A lone tryptophan sits in the middle of this site on a protein kinase domain-containing protein from Rhabditida, surrounded by largely hydrophobic helices. The starting design, a 64-residue minibinder, covers that surface with its second and third helices and nearby loops. All structures and binding effects here are computed, and none has been tested experimentally.

Target sequence: MRVSGGELFDHVCARECLDEVEAAAFVRQILLGIKHLHSLHIVHLDIKPENVMLKRRGDSQVKLIDFGLSRLIPPGHTVKDMVGTPEFVAPEVVNYEALSPATDMWALGVVTYILLSGGSPFLGDTRDETFCNITGVNYHFTDR

Starting binder: MKKKIKKMIKKLKKKSGFSPLEILIVALFIAAKYFKKNDYNEKDIDELYEVLEELLEEFEEEQN

## Variant 1: F59N

The binder's F59, late in helix 3, rests against target E20, V21 and A24. Binding-wise, the F59N variant is predicted to be impaired. Asparagine only grazes E20 and A24, and binder L21 and L24 lose packing too. A small polar amide probably cannot replace the ring's broad nonpolar surface. The starting design remains the current lead.

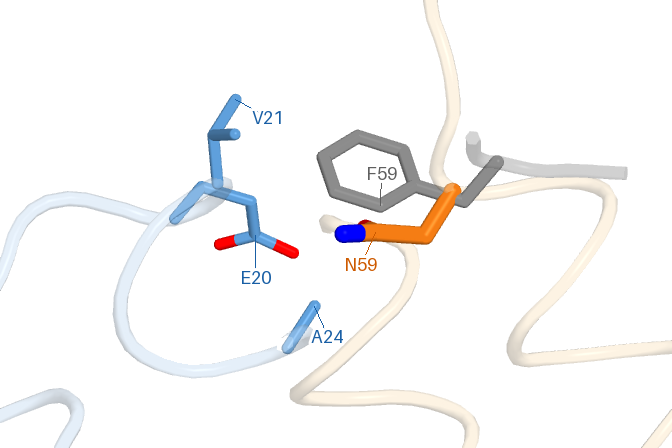
F59N beside target E20, V21 and A24, with the old side chain gray, the new one orange and target residues blue. The close-ups each come from a single predicted structure, whose polar contacts are dashed; some don't hold up in repeat predictions, and the text doesn't count them.

## Variant 2: E22G and L28I

In helix 2, E22 forms a salt bridge with target R144 and lies against L116 and F141, while L28 meets target M105, L108 and G109. Predicted binding shows a loss relative to the current lead. Glycine makes no lasting contact, isoleucine misses M105, and binder L21 loses its backbone hydrogen bond to target E20. Glycine may also loosen the helix, though the two effects cannot be separated.

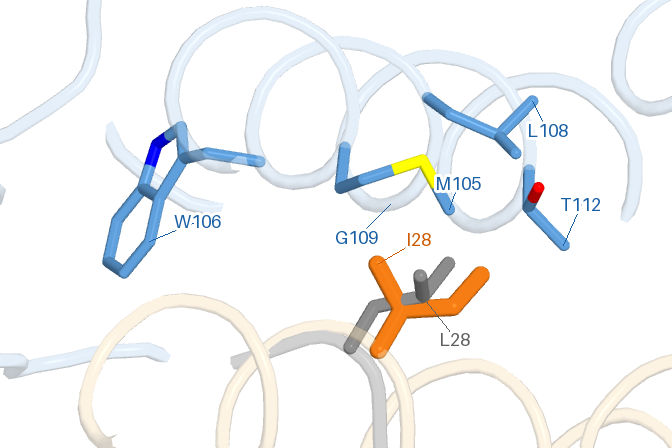
L28I with target M105, W106, L108, G109 and T112.

## Variant 3: V26F and I45F

Binder V26 in helix 2 touches target F141, and I45 in helix 3 touches target P101. With both changed to phenylalanine, the binder's modeled hold is weaker. The rings keep those partners and F26 adds target Y139, but binder L21 loses its hydrogen bond and L24 its packing. The added bulk may shift how helix 2 sits.

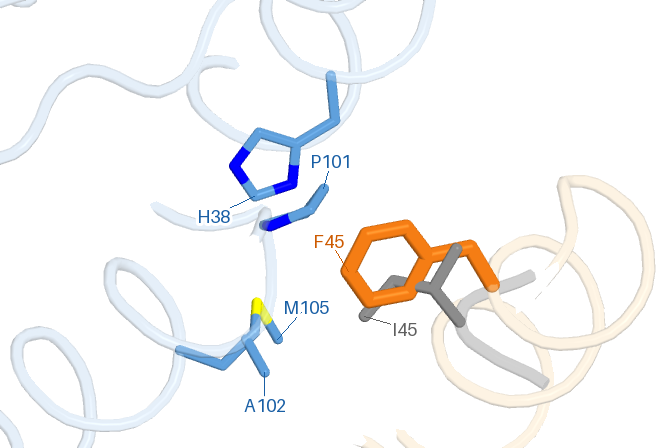
I45F with target H38, P101, A102 and M105.

## Variant 4: L21T and E22A

Binder L21 nestles among target E20, A23, A24, T112 and L116, and its neighbor E22 pairs with target R144. Binding is predicted to be severely impaired. Threonine hydrogen-bonds to E20 but packs only against E20 and L116, and alanine has no steady partner. Shortening both side chains likely leaves this end of helix 2 poorly anchored.

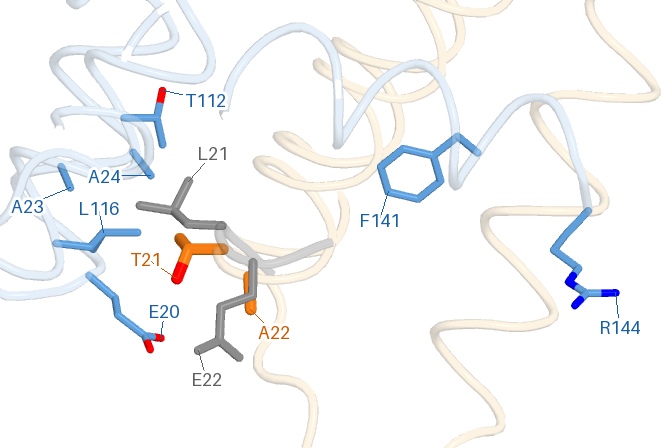
L21T and E22A with target E20, A23, A24, T112, L116, F141 and R144.

## Variant 5: I45S and E53A

On helix 3, I45 covers target P101 and E53 forms a salt bridge with target K35. The computed result is a loss of binding against the current lead. Serine makes no stable contact, and alanine just brushes target L31. Giving up either the hydrophobic contact or the charge pair could account for it.

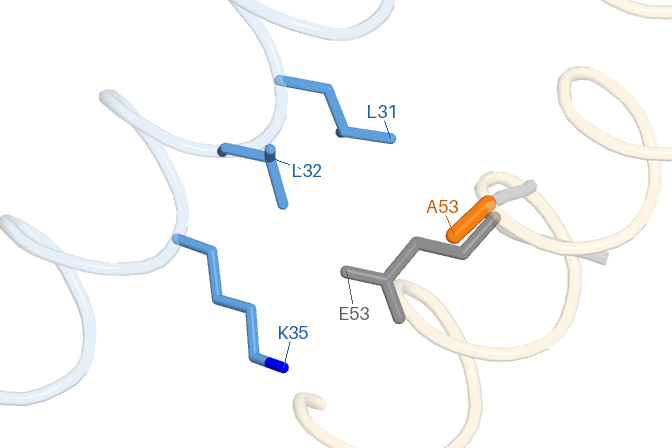
E53A with target L31, L32 and K35.

## Variant 6: E22M and L28V

These edits replace the glutamate that pairs with target R144 and the leucine spanning target M105, L108 and G109. The binder's predicted hold is about the same, and the edits are not carried forward. Methionine lies along F141 and R144, while valine touches only G109. A long, flexible side chain at binder position 22 can apparently substitute packing for the salt bridge, and position 28 seems to tolerate shrinking in this combination.

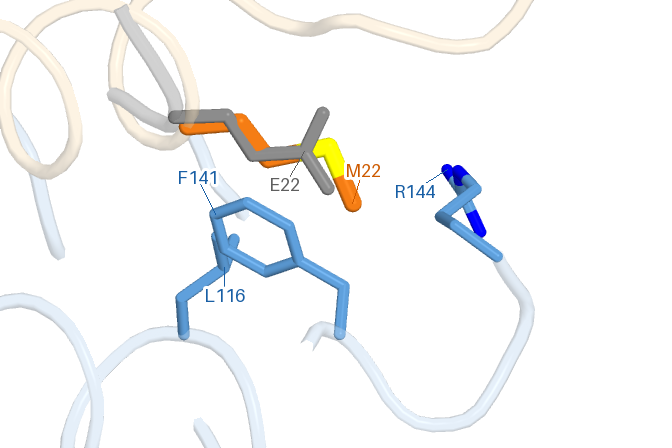
E22M with target L116, F141 and R144.

## Variant 7: S19T

S19, in the loop before the binder's helix 2, hydrogen-bonds to target E20. Binding-wise, S19T is expected to be essentially unchanged. Threonine keeps the bond and adds some packing against E20. Its extra methyl group seems to fit without contributing much, and the current lead keeps serine.

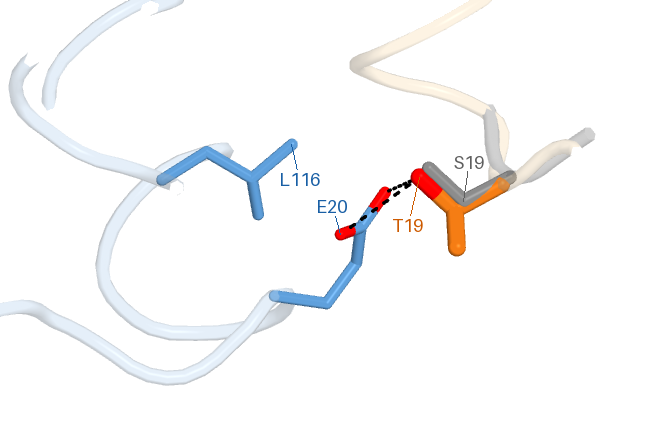
S19T with target E20 and L116.

## Variant 8: E22I and E53Q

Both binder glutamates make salt bridges, E22 with target R144 and E53 with target K35. Modeled binding shows a large loss relative to the current lead. Glutamine still hydrogen-bonds to K35, but isoleucine merely skims target L116, and binder L21 loses its hydrogen bond and its contact with target T112. Branched isoleucine may lack methionine's reach, although neutralizing position 53 could also contribute.

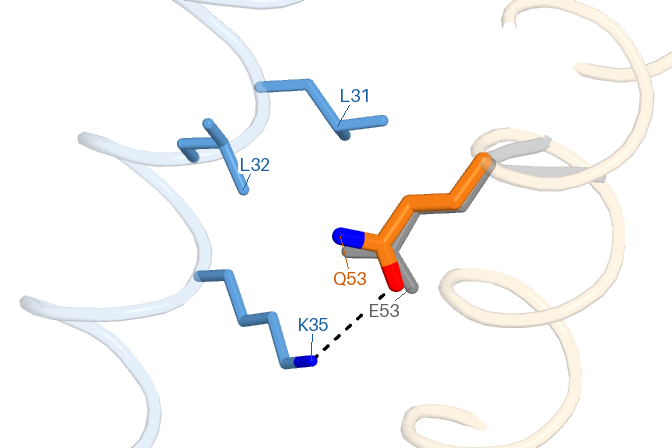
E53Q with target L31, L32 and K35.

## Variant 9: L56Y

L56 in helix 3 leans on target R28. In the L56Y variant, the binder's hold is predicted to be weaker. Tyrosine packs against target A24 and R28 and hydrogen-bonds to their backbone, yet binder L24 loses its packing and binder Y49 no longer packs against target H38. Accommodating the larger ring may cost more than the new bonds return.

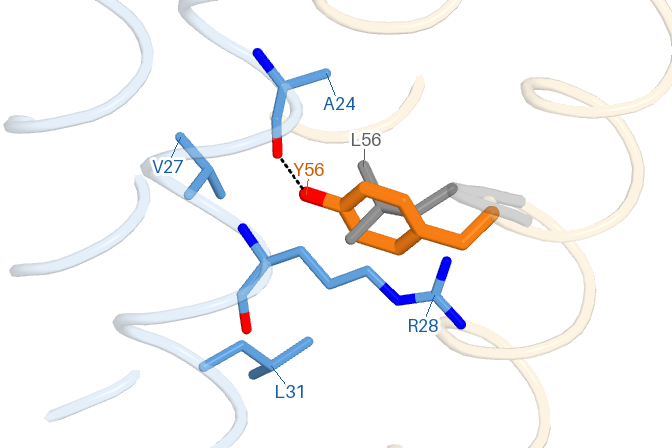
L56Y with target A24, V27, R28 and L31.

## Variant 10: L24E

Binder L24, in helix 2, sits against target V27 and T112. Binding of the L24E variant comes out impaired in the model. Glutamate makes only glancing contact with target L31, and binder L21 slips off T112. The likely problem is placing a carboxylate, which prefers water or a positive partner, against a mostly nonpolar patch.

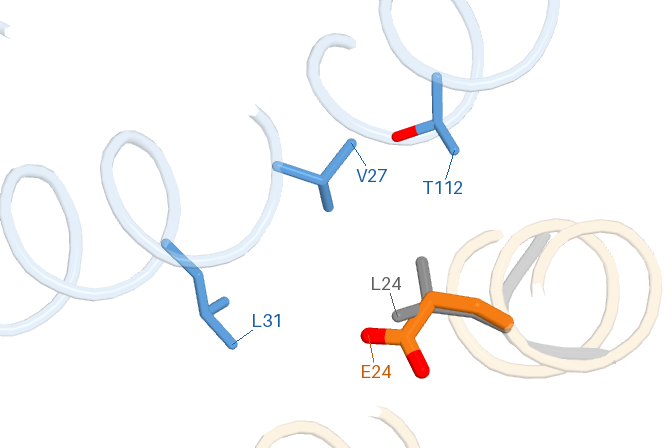
L24E with target V27, L31 and T112.

## Variant 11: Y49Q and E57D

In helix 3, Y49 contacts target L31, K35, H38 and M105 and hydrogen-bonds to H38, while E57 has no steady partner. The predicted result is a gain in binding over the current lead. Glutamine preserves the hydrogen bond and the packing with L31, K35 and M105, and aspartate forms a salt bridge with target R28. The new charge pair is a plausible cause, but so is the slimmer residue at position 49. Both edits carry forward into the current lead.

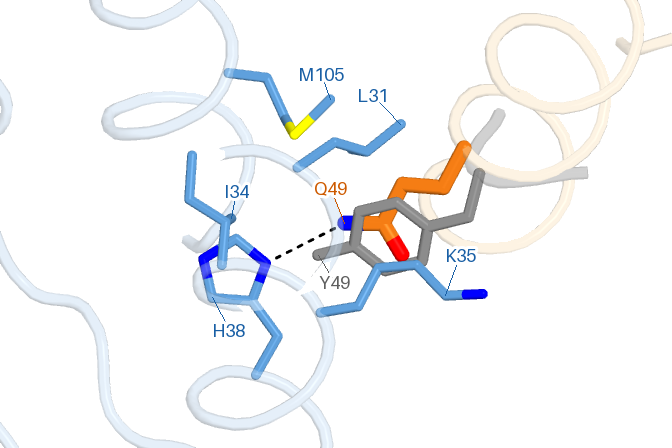
Y49Q with target L31, I34, K35, H38 and M105.

## Variant 12: E22D and A32T

Along helix 2, E22 reaches target L116, F141 and R144, and A32 faces the target's tryptophan, W106. The binder's computed hold is weaker than in the current lead. Threonine adds target A102 and M105. Aspartate keeps the salt bridge but leaves L116 and brings its charge close to target E20. That repulsion may explain the loss, though neither edit is tested alone.

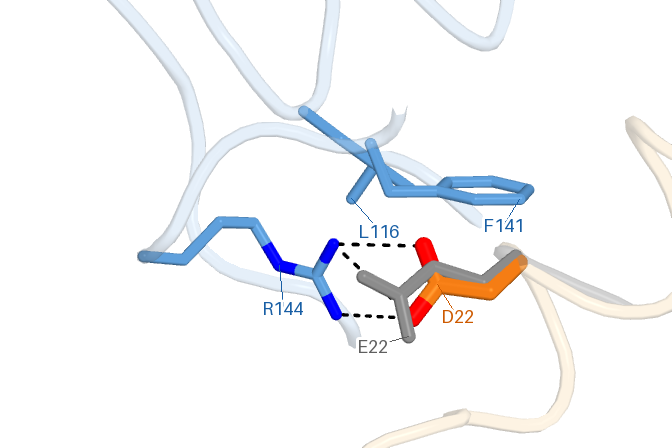
E22D with target L116, F141 and R144.

## Variant 13: L21V and L52F

Binder L21 fills the space among target E20, A23, A24, T112 and L116, whereas L52 in helix 3 now hardly reaches target L31 and M105. Binding is predicted to be greatly impaired. Phenylalanine engages L31, M105 and L108 on the target, but valine retains only E20 and L116, and binder L24 loses its packing. As with threonine, a short branched residue at position 21 probably underfills the site; the new ring may also crowd helix 2.

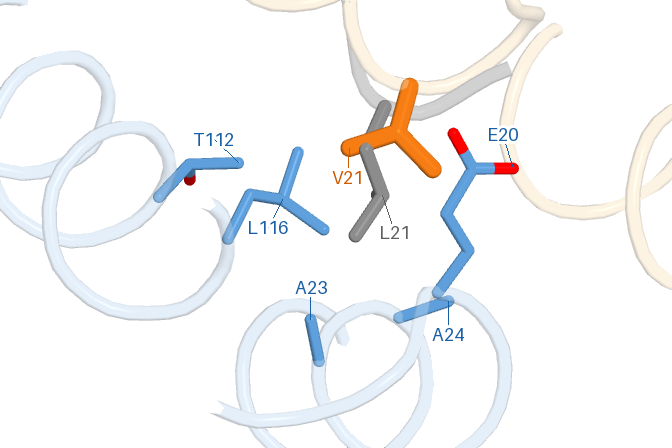
L21V with target E20, A23, A24, T112 and L116.

## Variant 14: L24R and L28F

These binder leucines lie a turn apart, L24 on target V27 and T112, and L28 on target M105, L108 and G109. The prediction is a large loss of binding relative to the current lead. The binder cannot be placed reliably on the target, so there are no new contacts to interpret. A buried charge, an oversized ring or both could plausibly keep the helix from seating.

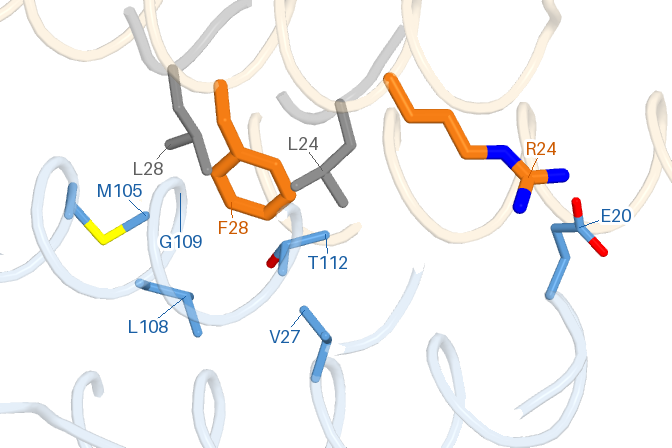
L24R and L28F with target E20, V27, M105, L108, G109 and T112.

## Variant 15: E22G and L48A

Binder E22 bridges to target R144 and rests on L116 and F141, while L48 in helix 3 only grazes target M105. In this variant the modeled hold is far weaker. Neither replacement keeps a steady contact, and binder G17 and L21 lose their backbone hydrogen bonds to target R144 and E20, respectively. This echoes the earlier E22G variant, suggesting that glycine unsettles its neighbors, though trimming L48 may add to the damage.

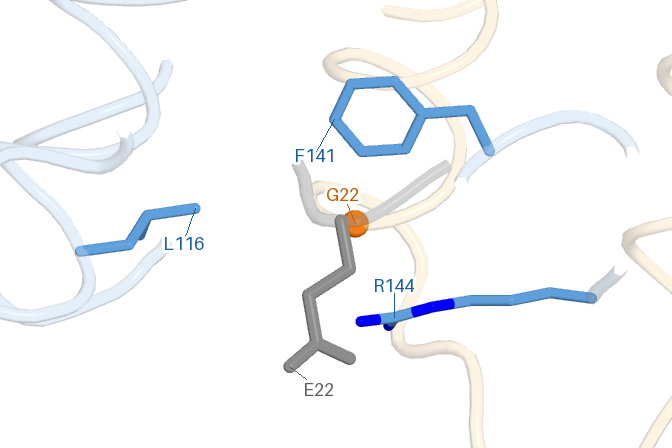
E22G with target L116, F141 and R144.

## Variant 16: S19Q and A32L

Binder S19 hydrogen-bonds to target E20, and A32 touches target W106. Binding-wise, the variant is predicted to be roughly unchanged. Glutamine trades the hydrogen bond for packing, and leucine spreads across target A102, M105 and W106. Meanwhile binder L24 loses its contacts and L28 leaves target L108. Gains and losses may cancel, and neither edit is kept.

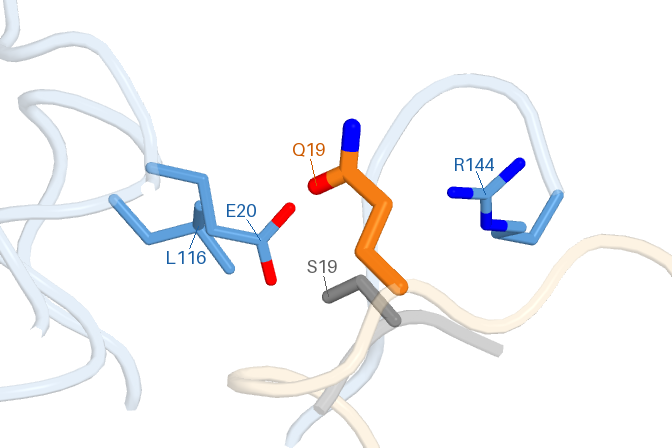
S19Q with target E20, L116 and R144.

## Variant 17: F35I

F35, in the loop after the binder's helix 2, rests on target A102. Computed binding shows a gain over the current lead. Isoleucine touches the same alanine, so its own contact does not explain the gain. Further along the loop, however, K37 now meets target E92, N38 hydrogen-bonds to target T78, and D39 hydrogen-bonds to the backbone of target G76. The smaller side chain may let the loop settle closer. The edit is kept.

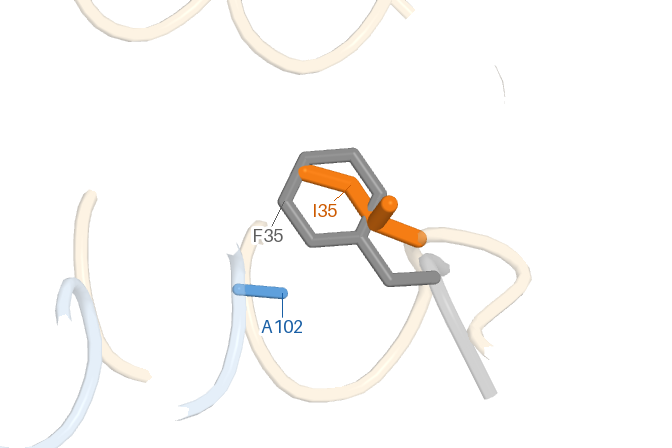
F35I with target A102.

## The final design and what the target favors

The best design overall combines F35I, Y49Q and E57D. It is predicted to bind far better than the starting design, and its interface is modeled with confidence.

Final binder: MKKKIKKMIKKLKKKSGFSPLEILIVALFIAAKYIKKNDYNEKDIDELQEVLEELLDEFEEEQN

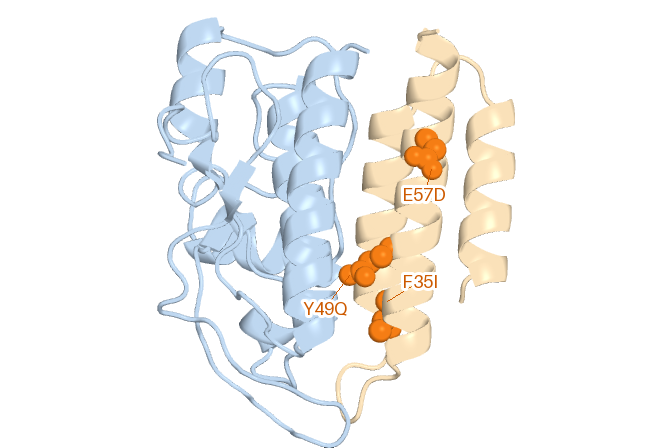
The final complex, with the target pale blue, the binder pale orange and the side chains that differ from the start as orange spheres.

The predictions favor a hydrophobic face on helix 2, with leucine at position 21 reaching target A23, A24 and T112, and a nonpolar residue at 24 against target V27. Position 22 does best with a long, unbranched side chain that reaches target F141 and R144, whether glutamate or, in the one pairing tried, methionine. Binder I25, L28, F29 and A32 extend this face to target W106, although I25 and F29 are never varied.

Around that core, the models favor isoleucine at binder position 35, leucine at 56 and phenylalanine at 59. They also favor Q49 together with D57, which engage target H38 and R28, alongside E53 paired with target K35.

The predictions argue against charge at binder position 24, a small polar residue at 59 and tyrosine at 56. Paired edits also caution against shortening L21 or putting a short or branched residue at 22. Extra bulk deserves care, since bigger side chains here often gain local contacts while helix 2 loses its own.